# Substitutions in a minibinder against a gamma-glutamylcyclotransferase

The target is glutathione-specific gamma-glutamylcyclotransferase from Rhodobacterales.

Target sequence: MTHHFFGYGSLVNRATHSYPNARPATLRGWRRAWVHTPDLTRSFLSVIPDPTCTIMGLVAEVPGGDWSALDLREQGYTRSPDHAMVGDHPHPIQVYAVPGGNPPSDHAPILLSYLDAVIQGFLIEYGHQGTSHFFSTTTGWNAPILDDRAAPQYPRAQRLSDAELAVVDAGLRTARG

Starting binder sequence: SKLYKFATGVVSEEHIQRKLNRLEEKMDEDTTEEEREIVETVKEALEKGTVSEEDNEKLQKLYDKFMIKFFF

Predicted structure:
């Protein structure tokens, strides 16, 4: 039985949750992707199989194996077992994905306030090398961007410093360029 | 099943009904009266086959607002 999750998006930002024993980790065989579902007009992050790709993320503990709160937070996703590397050690984890998520659509923009929270998490956990890795291992950057920074629509939106915002903006220019 | 042809695309009655069902499942004491009225207006329009583009847009905004936290 595994009592740990692997986060690759907002779960990397510890300001969005209080799960204990969080540690940087990598997950082999997956690539991050912007996807949408038919009903929601927003793109969100998922993972798709890619045996040539390794993604950076965060492993944290689910105390007592009580997944109810995290499953509710990630209700649009399905979790499945895998192993993530914490240092040199394989660690059993659960990873959330949307199997069969649709590629980006002009009608499903990325919320900038959501991306801000994700990039802030990667910057804290991995520095600039991690944010560069995030952008280079994520597909679907042709999705439209909805700049909601003045009135964030993402429920777990974070305050970013000017320096942090510059990292997001620069990464977007490179990834979309 | 009726299809609605809006500027943003074609939407079936089944798609609208599915959004209504999911939305009612998630609505609670914190849902405003204005939000509840959007739901009731769309339900009535759907029953009559008269969902307008404005109705659909209001429903979609409400759906996005309530469902976004489950995908991020």

All structures and binding outcomes here are computed predictions, not measurements.

## Round 1: Y63K

Q: Does Y63K, in helix 3, make the starting binder stick better to the target?

A: No, predicted binding is worse, so the start remains the incumbent, the best design so far. Tyrosine rests against target D39 and L40, whereas the lysine variant cannot be placed reliably. The ring's broad surface probably matters more than a positive charge near D39.

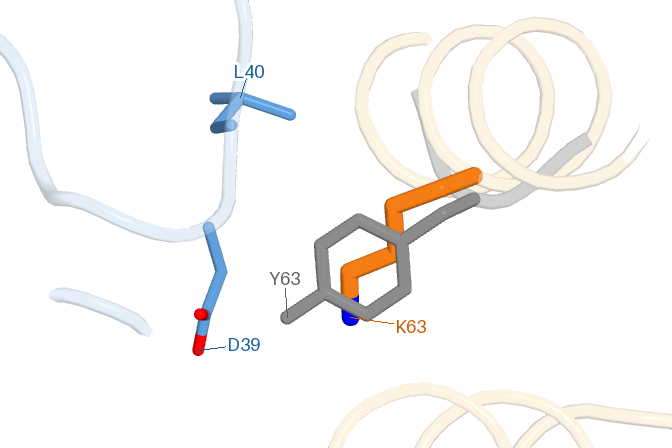
Y63K overlaid on the earlier pose, with the old side chain gray, the new one orange, and target D39 and L40 blue. Here and below, any dashes link polar atoms that lie close in one sampled model; the text goes by what most predictions agree on, which may be fewer bonds.

## Round 2: Q60N

Q: How would Q60N, in helix 3, change the interaction?

A: It is predicted to weaken it. Glutamine hydrogen-bonds to the backbone of target D39 and lies against T41. With asparagine, the binder's position becomes uncertain, perhaps because the shorter side chain cannot reach that backbone.

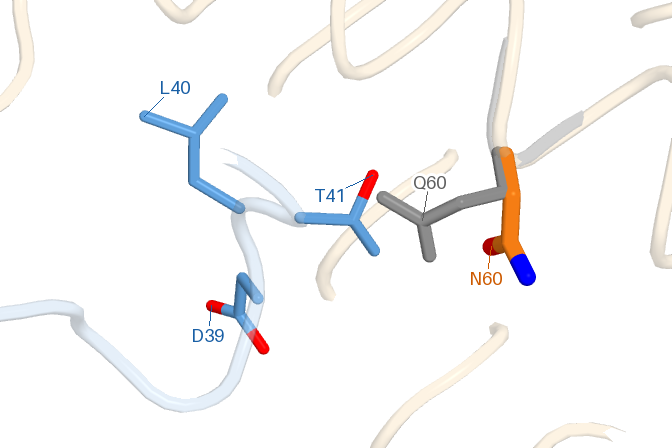
Q60N overlaid on the earlier pose, with target D39, L40 and T41.

## Round 3: Q60E

Q: Is the Q60E variant worth pursuing for binding?

A: No, it is expected to bind worse, and no dependable arrangement emerges. Glutamate matches glutamine's length but lacks its hydrogen-bond donor, and its negative charge may repel target D39.

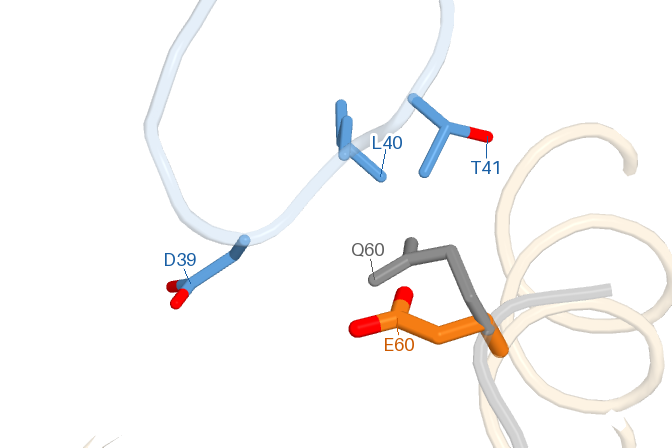
Q60E beside target D39, L40 and T41.

## Round 4: K69R

Q: Does K69R, late in helix 3, improve binding?

A: No, modelled binding stays roughly where it was, and the incumbent keeps lysine. Arginine loses the contact with target P155 but preserves the hydrogen bond to R156. That bond uses the binder's backbone, which may explain the tolerance.

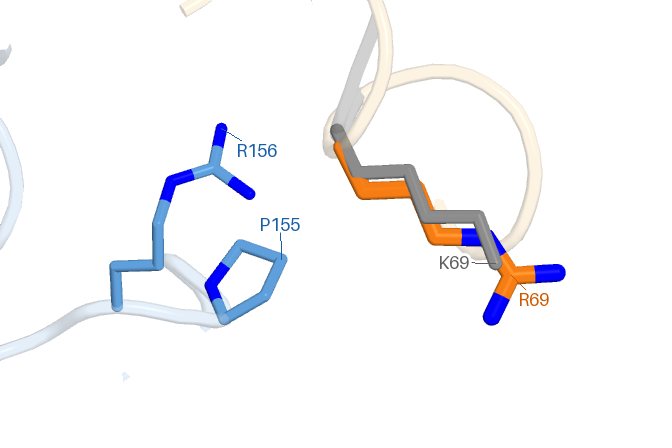
K69R beside target P155 and R156.

## Round 5: D64T

Q: What would D64T, in helix 3, do to the interaction?

A: It would weaken it, according to the prediction. Aspartate touches target L40 and T41, hydrogen-bonds to T41's backbone and side chain, and forms a salt bridge with R42. The variant has no trustworthy placement; neutral, branched threonine probably cannot sustain this network.

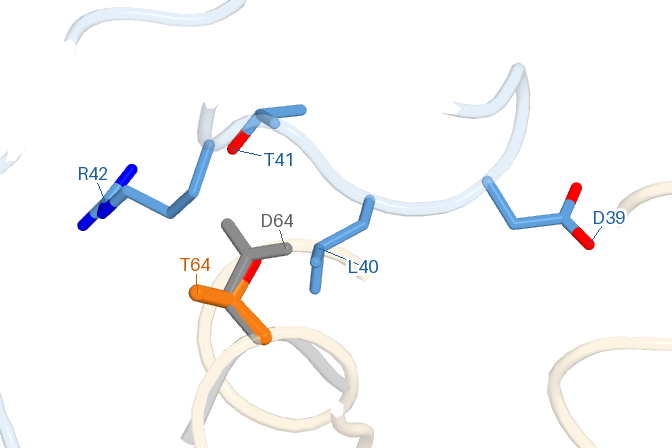
D64T overlaid on the earlier pose, with target D39 through R42.

## Round 6: R22N

Q: Is R22N, in helix 1, worth pursuing?

A: Not for binding, which is predicted to be about the same, so arginine stays. Its salt bridge to target D39 disappears and asparagine finds no lasting partner, suggesting that this bridge contributes little.

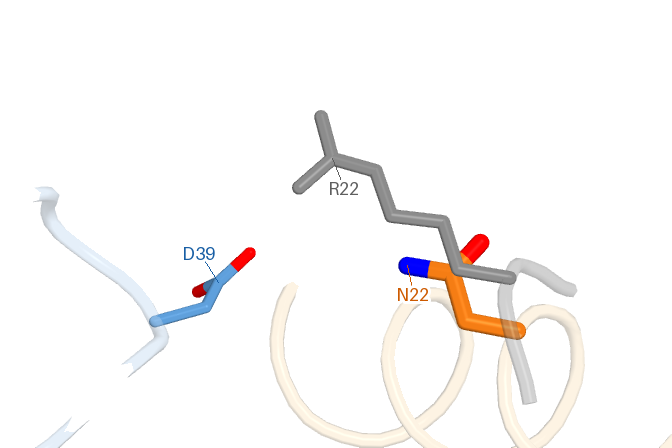
R22N with target D39.

## Round 7: T8F

Q: Does T8F, in a binder loop, give a tighter hold?

A: No, computed binding is roughly unchanged, and threonine stays. Phenylalanine settles against target H107, which threonine only grazes, while binder K69 loses its backbone hydrogen bond to target R156. These effects may cancel, or both may be minor.

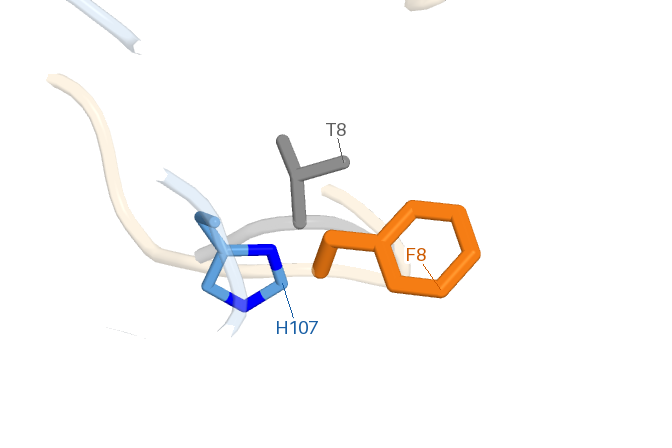
T8F beside target H107.

## Round 8: H15S

Q: How would H15S, in helix 1, change the interaction?

A: It is predicted to strengthen it, and this variant becomes the incumbent. Histidine has no stable contact, whereas serine hydrogen-bonds to target D39, plausibly because a small hydroxyl fits well beside the carboxylate.

Elsewhere, binder M67 meets target L40, and binder I68 trades target L111 for F44 and Y154. Binder K69 loses its bond to target R156, and binder F70 leaves target L72, so the new hydrogen bond may be only part of the explanation.

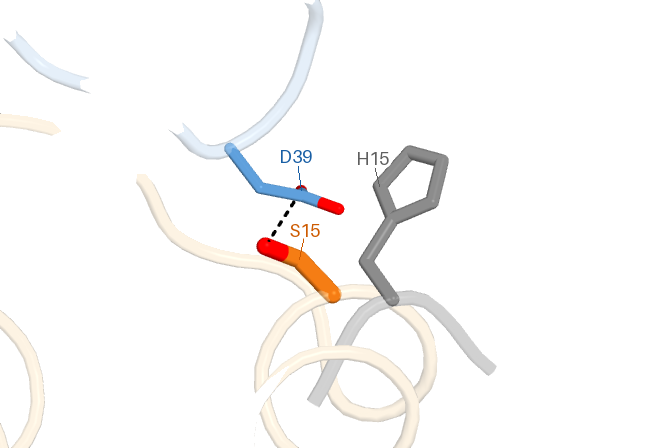
H15S beside target D39.

## Round 9: Q60T

Q: Is Q60T worth taking further?

A: No, it is expected to bind far worse, with no clear docking position. Short, branched threonine probably cannot reproduce glutamine's bond to the target D39 backbone and its contact with T41. Together, the substitutions here suggest that both reach and an amide matter.

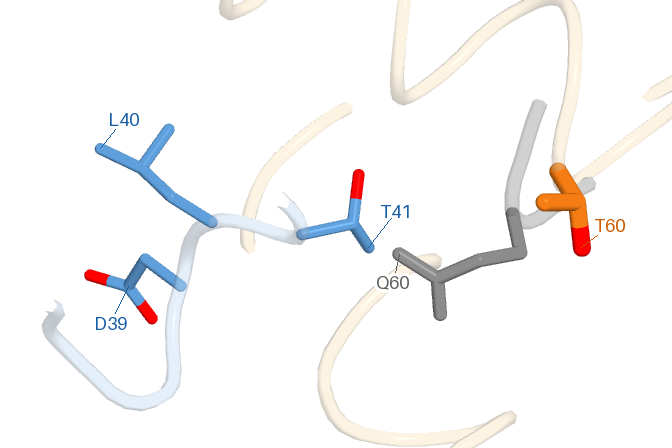
Q60T with target D39, L40 and T41.

## Round 10: S15D

Q: Does S15D make the binder stick better?

A: No, it makes predicted binding worse. Serine's hydrogen bond gives way to a negative charge close to target D39, a likely source of repulsion. Binder K26 also loses its hydrogen bond to target Q75, and binder I68 parts from target F44 and Y154.

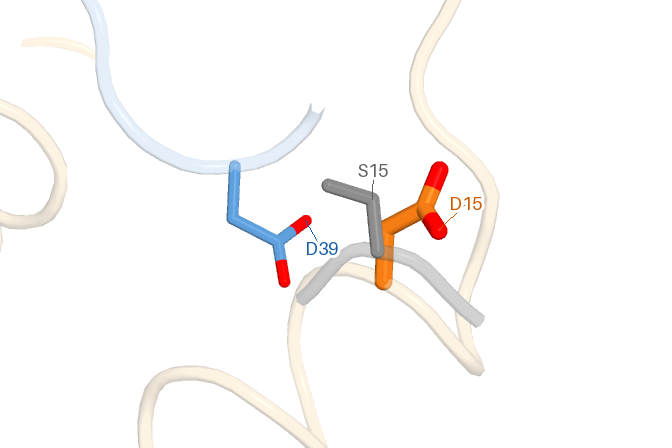
S15D beside target D39.

## Round 11: K19M

Q: How would K19M, in helix 1, affect the interaction?

A: It is predicted to weaken it greatly. Lysine lies against target D39, while the methionine variant finds no convincing fit. Methionine is similarly long but neutral, so positive charge may matter here even without a salt bridge.

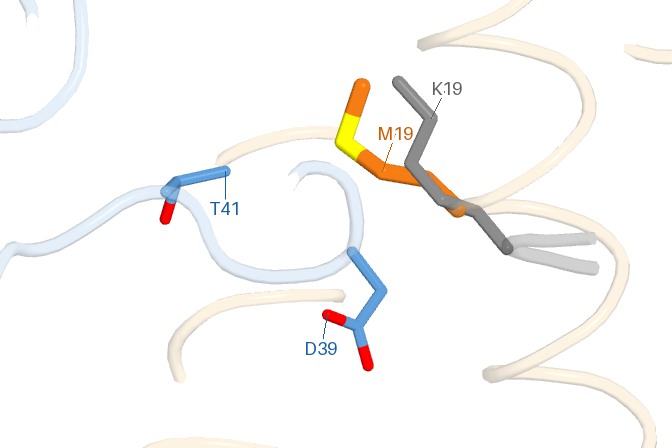
K19M with target D39 and T41.

## Round 12: I68V

Q: Is I68V, in helix 3, worth pursuing?

A: Yes, it binds better in the model and becomes the incumbent, retaining S15. Isoleucine contacts target R42, F44, Y154 and P155. Valine keeps F44 and Y154, drops the others and adds L111. The smaller side chain may sit more comfortably in this hydrophobic patch.

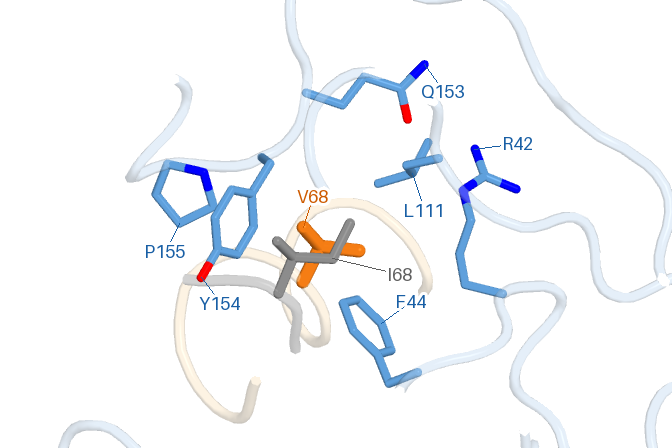
I68V among target R42, F44, L111, Q153, Y154 and P155.

## Round 13: K69M

Q: Does K69M tighten the binder's hold?

A: No, predicted binding is worse. Methionine presses against target P155, which lysine now only brushes, but the binder shifts. Binder V68 exchanges target F44 and L111 for R42 and P155, binder R22 meets target E74, and binder K26 loses its bond to target Q75. Since arginine is tolerated, a positive charge here may help maintain the orientation.

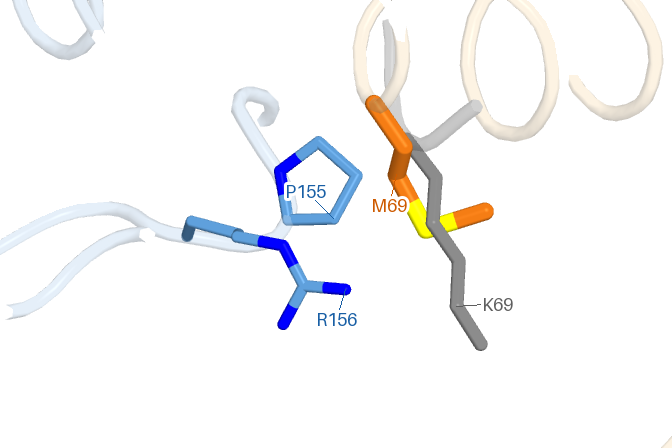
K69M with target P155 and R156, the old binder overlaid on the new pose.

## Round 14: F71T

Q: How would F71T, in the binder's terminal loop, change the interaction?

A: It is expected to weaken it sharply. In the incumbent, F71 rests on target Q75 and G76, with a hydrogen bond between its backbone and that of G76. The threonine variant cannot be positioned with confidence, suggesting that the large ring helps seat the tail.

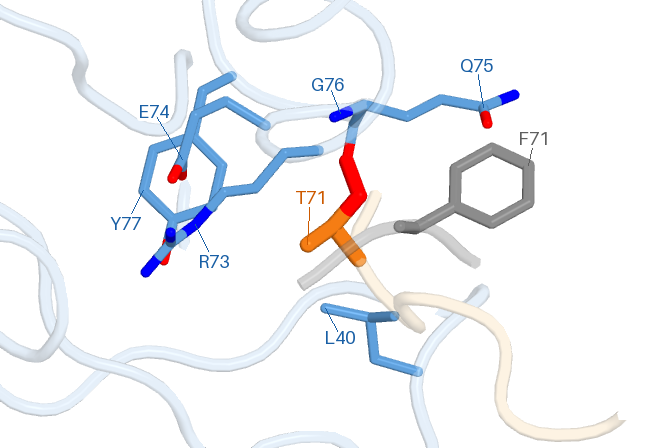
F71T with target L40 and R73 through Y77.

## Round 15: D64L

Q: Is D64L worth following up?

A: No, modelled binding is far worse, and the complex is poorly defined. Leucine's side chain can supply neither aspartate's hydrogen bonds to target T41 nor its salt bridge to R42. As with threonine, losing the carboxylate is the likely cause.

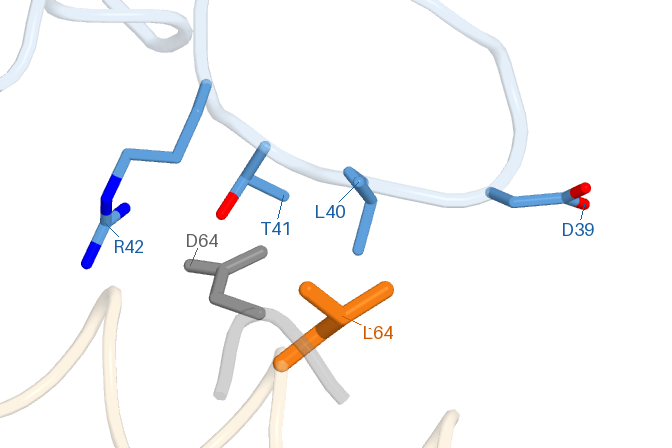
D64L beside target D39 through R42.

## Round 16: F72H

Q: Does F72H, at the binder's C-terminus, make it stick better?

A: Yes, predicted binding improves, and H72 joins the incumbent. Phenylalanine contacts target L40, F44, G76 and Y77, its backbone bonding to R156. Histidine instead nestles among target Y8, L11, E74, Y77 and Y96. It hydrogen-bonds to E74 and the Y8 backbone, while its own backbone bonds to S10 and Y77. A ring with polar nitrogens seems to suit this pocket.

Binder K26 and F70 gain packing against target Q75 and R73, respectively, and binder K69 regains its bond to target R156. Binder V68 leaves target F44 and Y154, and binder F70 loses a backbone bond to target Q75.

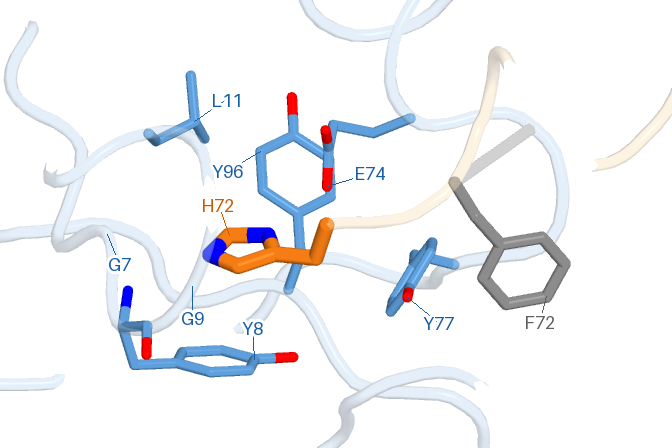
F72H with target G7, Y8, G9, L11, E74, Y77 and Y96, the old binder overlaid on the new pose.

## Round 17: F71G

Q: What would F71G do to the interaction?

A: It would weaken it severely in the model, leaving the binding geometry unresolved. F71 now lies against target L40, R42, F44 and Y114, its backbone bonding to R156. Glycine removes the ring and adds flexibility, probably costing the tail an anchor.

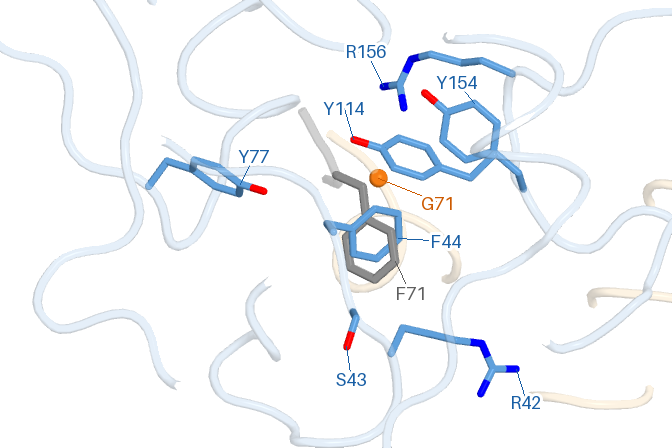
F71G among target R42, S43, F44, Y77, Y114, Y154 and R156.

## Round 18: K26L

Q: Is K26L, in helix 1, worth pursuing?

A: Yes, it is predicted to bind better and becomes the incumbent. Lysine lies against target Q75 and hydrogen-bonds to it, whereas leucine hardly reaches it. The contacts do not explain the gain.

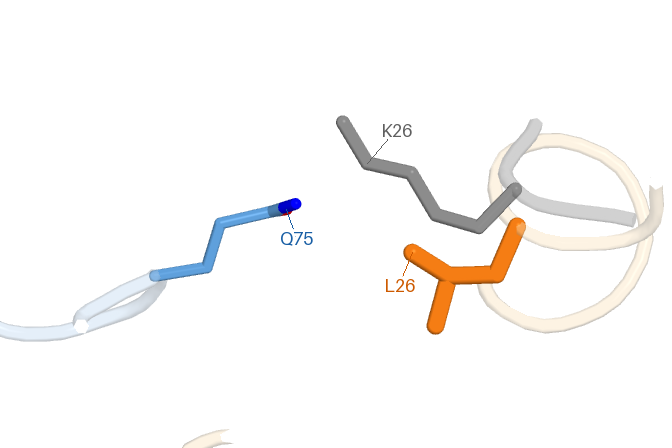
K26L beside target Q75.

## What this target wants from a binder

The best design overall carries H15S, K26L, I68V and F72H. It is predicted to bind far better than the start, with a confidently modelled interface.

Final binder sequence: SKLYKFATGVVSEESIQRKLNRLEELMDEDTTEEEREIVETVKEALEKGTVSEEDNEKLQKLYDKFMVKFFH

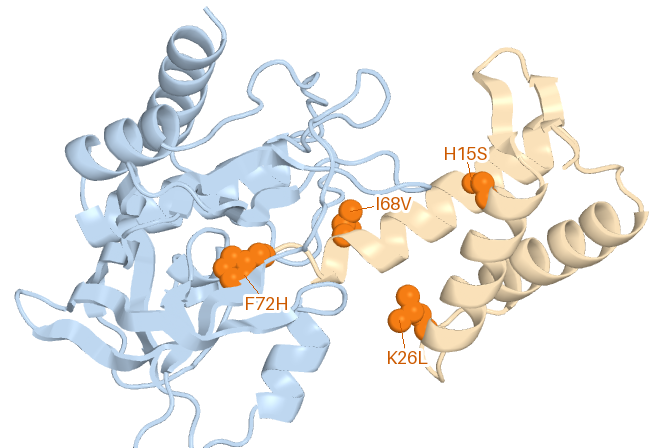
The final complex, with the target pale blue, the binder pale orange and the substituted side chains as orange spheres.

Along the target's D39 to R42 loop, the predictions favor a binder with a small hydroxyl at 15, lysine at 19, glutamine at 60, an aromatic ring at 63 and aspartate at 64. They disfavor acids at 15 or 60, shorter side chains at 60, and neutral replacements at 19 or 64.

Toward the binder's tail, they favor compact, hydrophobic valine at 68, a positive side chain at 69, phenylalanine at 71 and hydrogen-bonding histidine at 72. Leucine is preferred at 26 for unclear reasons, while 8 and 22 tolerate the substitutions tried. Methionine at 69 and, especially, loss of the ring at 71 are changes the predictions advise against.